Student: Which surface does this 68-residue minibinder cover on its target, a winged helix-turn-helix transcriptional regulator from Verrucomicrobiae?

Target, possibly one domain of the protein: MRSIKKSPIVVTSPPPKQKLSRPALEKVAGIFSAFADATRLSILQELRGGRLSVGELVANLGTSQANISKHLKLLHQAGLLTREREGLQVFYKVSEDSVYEMCQFACKRLNENAQASITEDYFI

Starting binder: SQLAEVEGQARSATDPRARRLFERAARLVREAERKGRAPEDVREVREAFSEAMDAYDDAIDEELRRNQ

Co-folded model of the target and the binder:
């Protein structure tokens, strides 16, 4: 015969969170917008191998220096890149490897749709 | 080239102070090259470039704070 007093199951609930305001949501959307460009995704892809200068990115991607500098500024403003100086050259690298987690979410979805991506293996 | 890098930074800077400082640094690079010196070895060039970079970084850091 059980004489154990039944304790209520303690459910630890997080405190209710307020919904994000419109300006806060726009800040979140701004980060996603930084990824939403093929040139910026190409820059992130090139930076997998380590830091690169503007000139190296221009050479690797075959577009103008003005275009690359604009996209680098947008990525840097979103906090996705850091910038390093060596002499009179400026190099860029991803701010942390977790930046690629956003890219890989999209790539994994495209890869999981196997019929649509038979000729591609998406990885950024 | 280092001059092309500095001029590119001036063109891409939206902050007026950072742009002016990169333009000044570019002028000093050209002067050093005209005198046959490597620009990175000239103290005035290094100092102008550093000041320009600090202004550029400050402007970007401010933009990121406003976007949070």
């Amino acid at each position: 015969m059980r004489s154990i007093k039944k304790s209520p199951i303690v459910v630890t609930s997080p405190p209710p969170k307020q919904k994000l305001s419109r300006p806060a949501l726009e800040k979140v959307a701004g980060i996603f917008s930084a990824f939403a460009d093929a040139t910026r995704l190409s820059i992130l892809q090139e930076l997998r191998g380590g830091r690169l200068s503007v000139g190296e990115l221009v050479a690797n991607l075959g577009t103008s220096q003005a275009n690359i500098s604009k996209h680098l500024k947008l990525l840097h403003q979103a906090g996705l890149l850091t910038r390093e100086r060596e002499g009179l050259q400026v190099f860029y690298k991803v701010s942390e490897d977790s930046v690629y987690e956003m890219c890989q979410f999209a790539c994994k979805r495209l890869n999981e749709n196997a019929q649509a991506s038979i000729t591609e293996d998406y990885f950024i | 080239s280092q001059l092309a890098e500095v001029e590119g930074q001036a063109r891409s800077a939206t902050d007026p102070r950072a742009r002016r400082l990169f333009e000044r640094a570019a002028r000093l690079v050209r002067e050093a090259e005209r005198k046959g010196r490597a620009p990175e070895d000239v103290r005035e060039v290094r100092e102008a470039f550093s000041e320009a970079m600090d202004a550029y970084d400050d402007a970007i850091d401010e933009e990121l704070r406003r976007n949070q």

Tutor: It covers a strand and the adjoining loop. Binder Q2, V45 and F49 rest against the target's loop residue L88. Along the strand, F49 and S50 meet target R85, and D57 forms a salt bridge with target R83. All structures and outcomes here are computed predictions, and real binding may differ.

Student: What happens with A to R at position 4 and F to L at position 49 of the binder?

Tutor: This variant is predicted to impair binding, so the starting design remains the incumbent. A4 has no stable contact, whereas F49 in helix 3 lies against target R85 and L88. Losing the ring may matter, but the variant cannot be placed reliably and neither change is isolated.

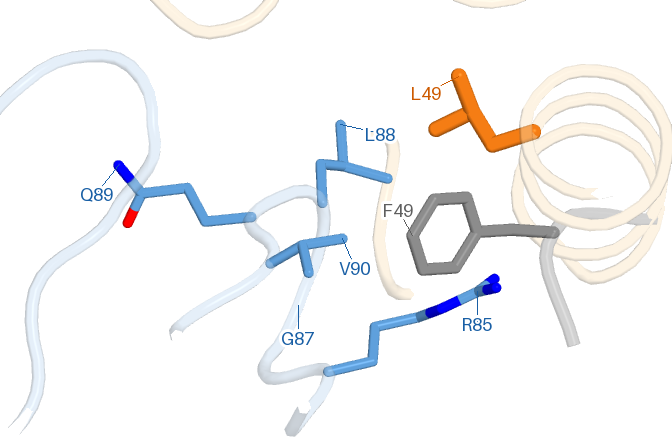
F to L at position 49 near target R85 and L88, with the old side chain gray, the new one orange and target residues blue. Only one of the repeated predictions is pictured each time, with dashes for its possible hydrogen bonds; the text goes by what most predictions agree on, which may be fewer bonds.

Student: And M to H at position 53 with I to L at position 60?

Tutor: Predicted binding improves, making this the incumbent. M53 only grazes the target, while H53 hydrogen-bonds to R85 and rests on V90. I60 has no lasting contact, but L60 lies against target S69, K70 and K73, where the lysines' carbon chains offer a greasy surface. Binder D54 also gains a salt bridge to R85. Either change could be responsible.

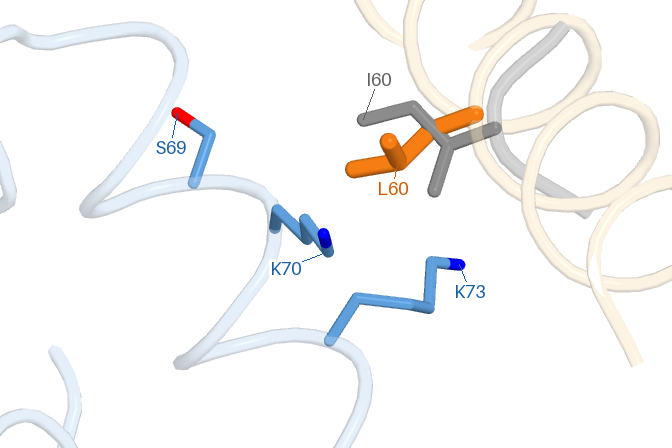
I to L at position 60 beside target S69, K70 and K73, with the old binder overlaid on the new pose.

Student: What about V to A at position 6 and D to S at position 61?

Tutor: They are predicted to impair binding severely. A6 loses valine's faint contact with target L88. D61 has a salt bridge to target K73 and a hydrogen bond to Q77, whereas the short, neutral serine merely brushes Q77. The lost charge pair is a plausible cause.

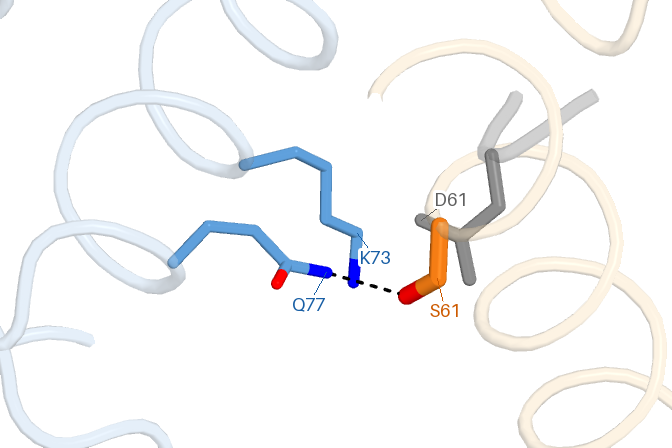
D to S at position 61 near target K73 and Q77.

Student: Suppose we take E to R at position 5 and V to L at position 45?

Tutor: The pair is expected to impair binding. E5 in helix 1 hydrogen-bonds to target Q89 and the G55 backbone; arginine only leans on Q89 and adds positive charge facing an already basic target. Position 45 contacts L88 either way, which makes position 5 the likelier culprit.

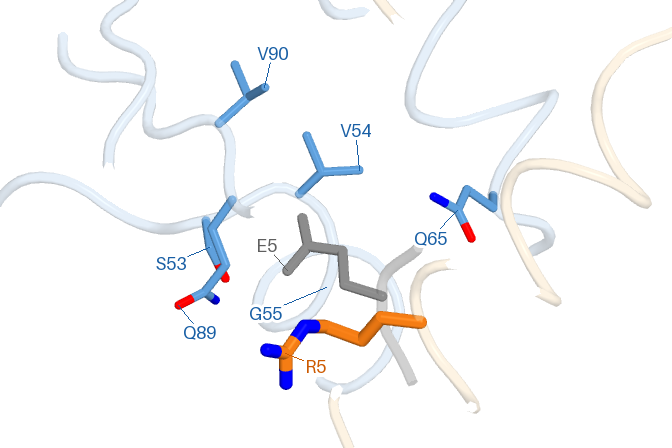
E to R at position 5 near target G55 and Q89.

Student: How about S to R at position 50 and L to I at position 60?

Tutor: Here the prediction is greatly impaired binding. S50 hydrogen-bonds to target R85, while R50 finds no partner and might be repelled. I60 keeps K73 but loses S69 and K70, perhaps because branching next to the backbone suits this surface less well.

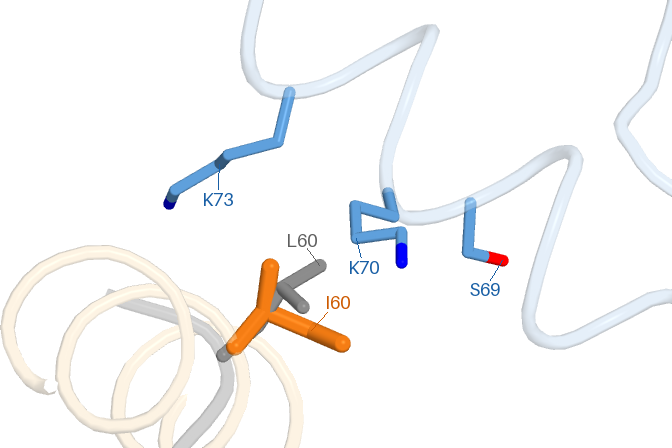
L to I at position 60 beside target S69, K70 and K73.

Student: And P to D at position 39 with L to F at position 60?

Tutor: Modelled binding is badly impaired. Loop residue P39 only skims target L88, while L60 fits against S69, K70 and K73. A ring might crowd that site, or losing proline might loosen the binder's loop, but the placement is too uncertain to tell.

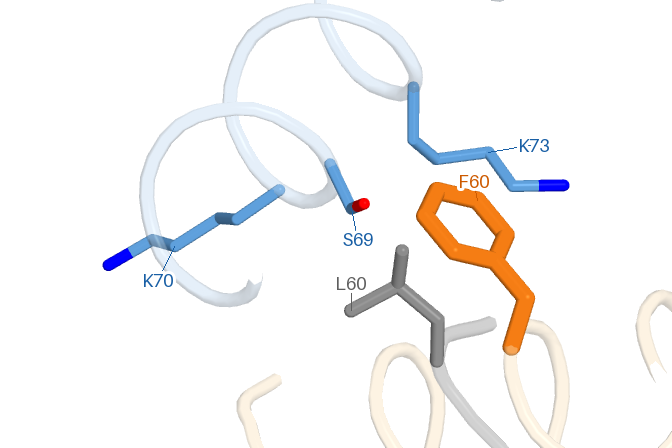
L to F at position 60 near target S69, K70 and K73, with the variant overlaid on the incumbent's pose.

Student: What does Q to F at position 2 do?

Tutor: That alone is predicted to impair binding sharply. Q2 hydrogen-bonds to the backbone of target L88 and rests on L88 and Q89. Phenylalanine keeps only the packing with L88, and binder H53 loses its bond to R85. This loop seems to favor a polar partner here.

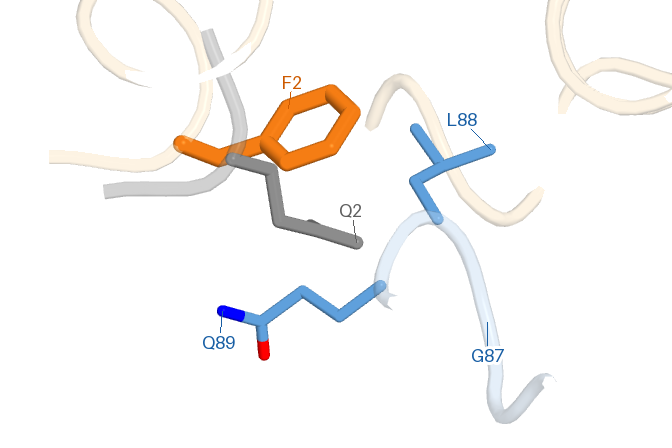
Q to F at position 2 beside target L88 and Q89.

Student: What about Q to E at position 2 with E to N at position 5?

Tutor: Predicted binding is essentially unchanged, so the incumbent stays. The two positions trade partners: E2 hydrogen-bonds to target Q89, while N5 gives up G55 and Q89 and bonds to the L88 backbone. The loop's polar groups apparently can be satisfied in different ways.

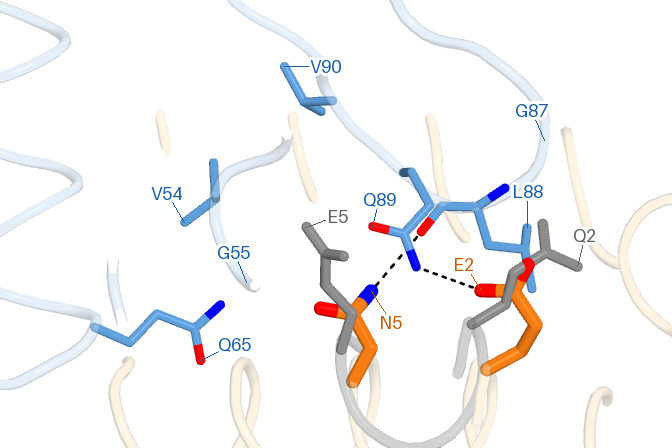
Q to E at position 2 and E to N at position 5 near target G55, L88 and Q89.

Student: And V to I at position 6 with A to R at position 55?

Tutor: This is predicted to improve binding and becomes the incumbent. Isoleucine's extra carbon turns a glancing touch on target L88 into hydrophobic packing. Binder position 55 has no stable contact before or after, though an indirect contribution from arginine remains possible.

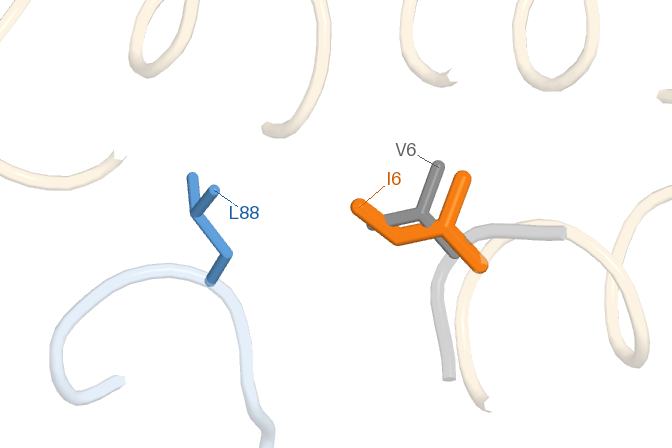
V to I at position 6 beside target L88.

Student: What comes of Q to F at position 9?

Tutor: Binding is expected to improve, and F9 is carried forward. Glutamine hardly reaches target Q65, whereas the ring lies against both Q65 and V54. Covering that nonpolar valine probably explains the gain, which comes even though binder S50 loses its bond to R85.

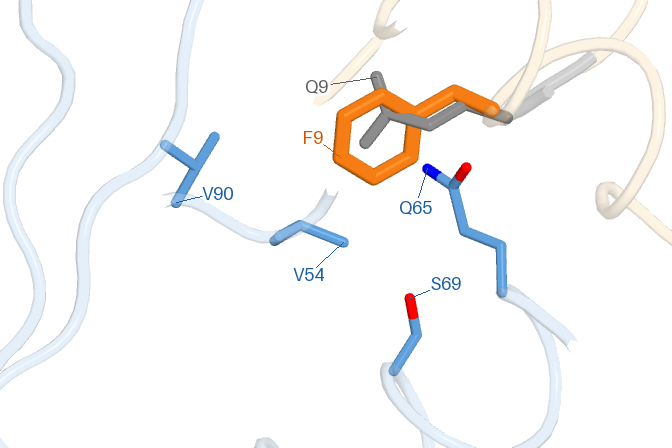
Q to F at position 9 near target V54 and Q65.

Student: And I to L at position 6?

Tutor: It makes little predicted difference, so I6 stays. Leucine loses the steady contact with target L88, which suggests that this contact is dispensable and may not explain the earlier gain.

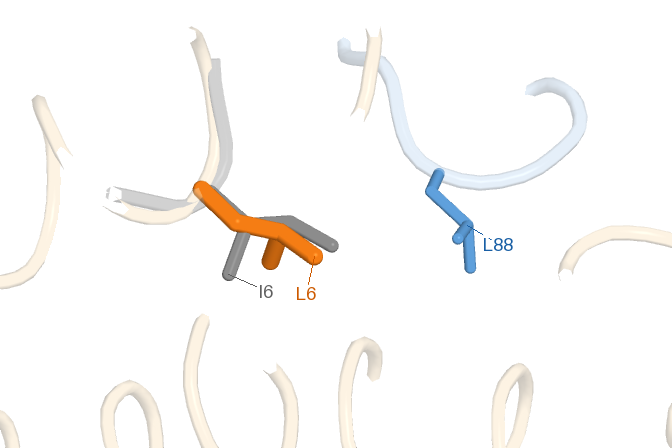
I to L at position 6 near target L88.

Student: How does F to E at position 9 fare?

Tutor: It is predicted to impair binding drastically. The ring's packing on target V54 and Q65 gives way to faint contacts with V54, S69 and Y92. The binder shifts, and its Q2 loses the bond to the L88 backbone. Putting a charge against a nonpolar patch is probably costly.

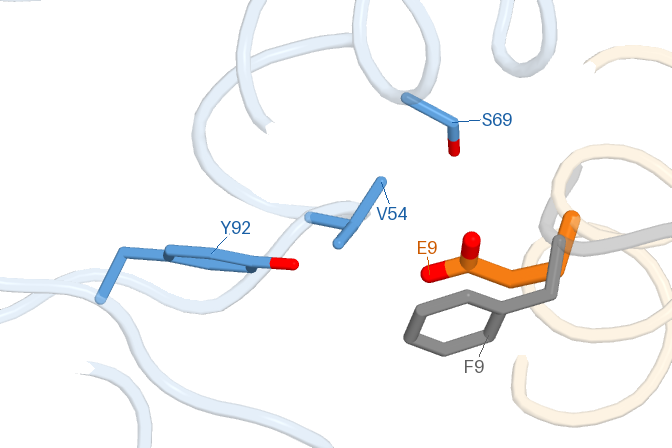
F to E at position 9 near target V54, S69 and Y92, with the old binder overlaid on the new pose.

Student: What about D to Y at position 54 and L to Y at position 64?

Tutor: Together they impair modelled binding. Y54 loses aspartate's salt bridge to target R85 and gains nothing. L64, late in helix 3, nestles against target K70, K73 and L74, while tyrosine touches L74 and Q77 and leaves both lysines. Either loss could account for the result.

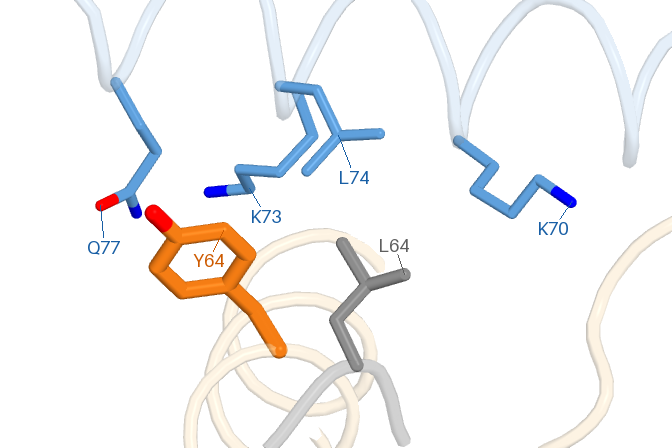
L to Y at position 64 near target K70, K73, L74 and Q77.

Student: And S to I at position 12?

Tutor: Impaired binding is the prediction. Both residues sit against target Q65 and A66, but with isoleucine, binder E5 loses its hydrogen bonds to S53 and the V54 backbone. The added bulk may nudge helix 1 out of place.

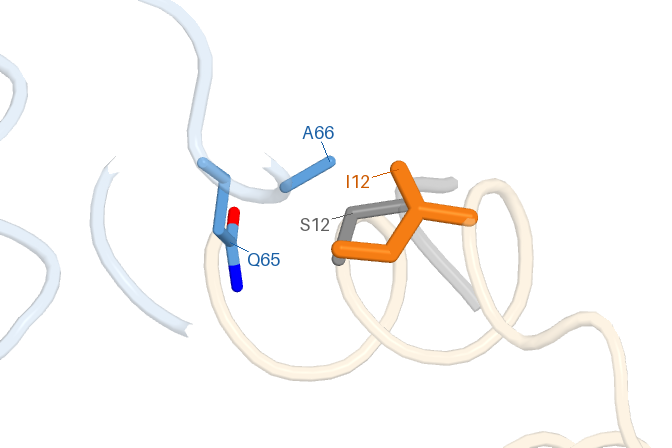
S to I at position 12 beside target Q65 and A66.

Student: What if we combine E to A at position 5 and V to A at position 45?

Tutor: Expected binding stays about level, and the incumbent stands. A5 loses glutamate's hydrogen bonds to target S53, V54, G55 and Q89, making a backbone bond to Q65 instead. A45 scarcely reaches L88. E5 looks well connected, yet its side chain appears replaceable.

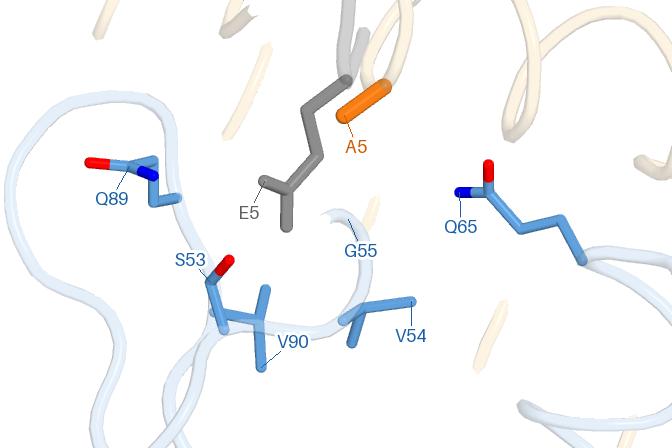
E to A at position 5 near target S53, V54, G55, Q65 and Q89.

Student: And S to L at position 12?

Tutor: Leucine is predicted to impair binding heavily. It touches target Q65 and A66 just as serine does, so the contacts don't explain the drop. Taken with isoleucine, it suggests there is little room here.

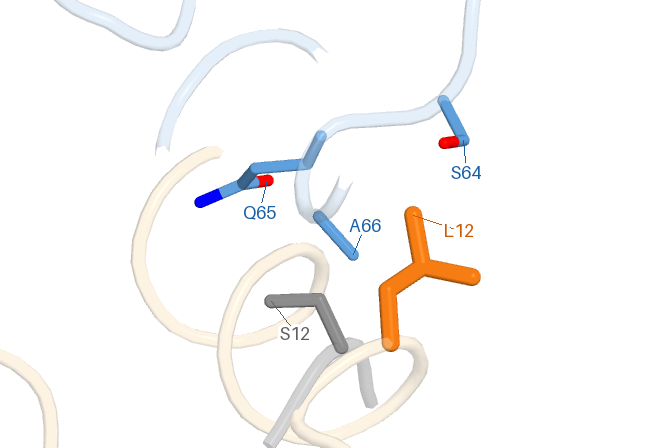
S to L at position 12 beside target S64, Q65 and A66.

Student: What about E to R at position 5 with D to E at position 54?

Tutor: This pairing is expected to impair binding. R5 keeps target Q89 but loses S53, V54 and G55. Since alanine is tolerated, arginine's size or charge is more suspect than those lost bonds. E54 also loses the salt bridge to target R85 despite keeping its charge, so the blame may be shared.

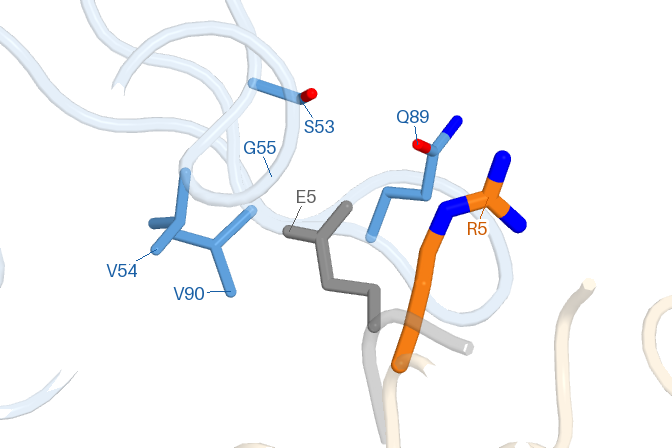
E to R at position 5 near target S53, V54, G55 and Q89.

Student: And F to Y at position 9 with H to M at position 53?

Tutor: Predicted binding hardly moves, so neither is kept. Tyrosine covers target V54 and Q65 as phenylalanine does. Methionine still rests on R85 and V90 without histidine's hydrogen bond, while binder S50 regains its bond to R85. This hints that L60 mattered more than H53 when they arrived together.

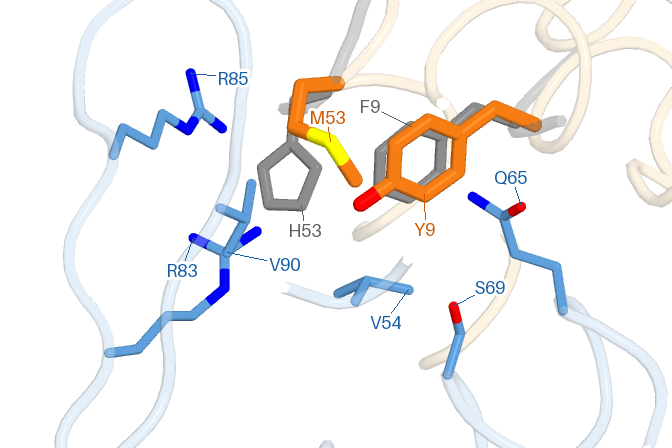
F to Y at position 9 and H to M at position 53 near target V54, Q65, R85 and V90.

Student: Which design is best overall?

Tutor: The incumbent, carrying I6, F9, H53, R55 and L60. It has a confidently modelled interface and is predicted to improve binding greatly over the start.

Its sequence: SQLAEIEGFARSATDPRARRLFERAARLVREAERKGRAPEDVREVREAFSEAHDRYDDALDEELRRNQ

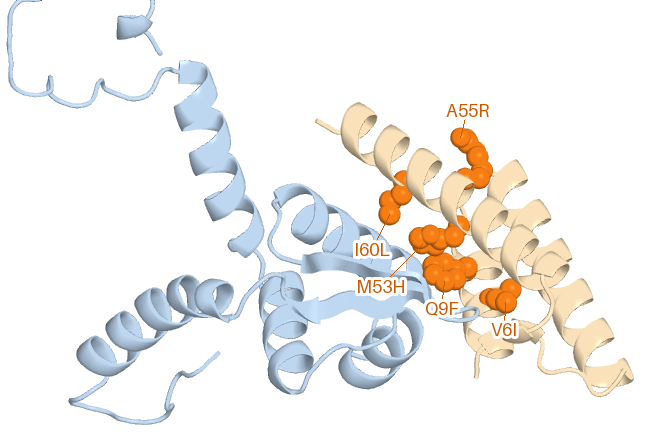
The whole final complex, with the target pale blue, the binder pale orange and side chains that differ from the start as orange spheres.

Student: So what does this target want from a binder?

Tutor: In helix 1, the predictions favor an aromatic ring at position 9 over target V54 and Q65, a hydrogen-bonding side chain at 2 beside L88 and Q89, and a small residue at 12. Single changes support these preferences. Positions 5 and 6 are more forgiving.

In helix 3, where the evidence comes from paired changes, they favor F49 across target R85 and the loop, leucines at 60 and 64 against the helix bearing K70 and K73, and aspartates at 54 and 61 facing R85 and K73. Binder D57 bridges K73 and R83 but is never varied.

They argue against glutamate at 9, phenylalanine at 2 and bulky hydrophobic residues at 12 and, less certainly, against arginine at 5 or 50 and rings at 54, 60 or 64.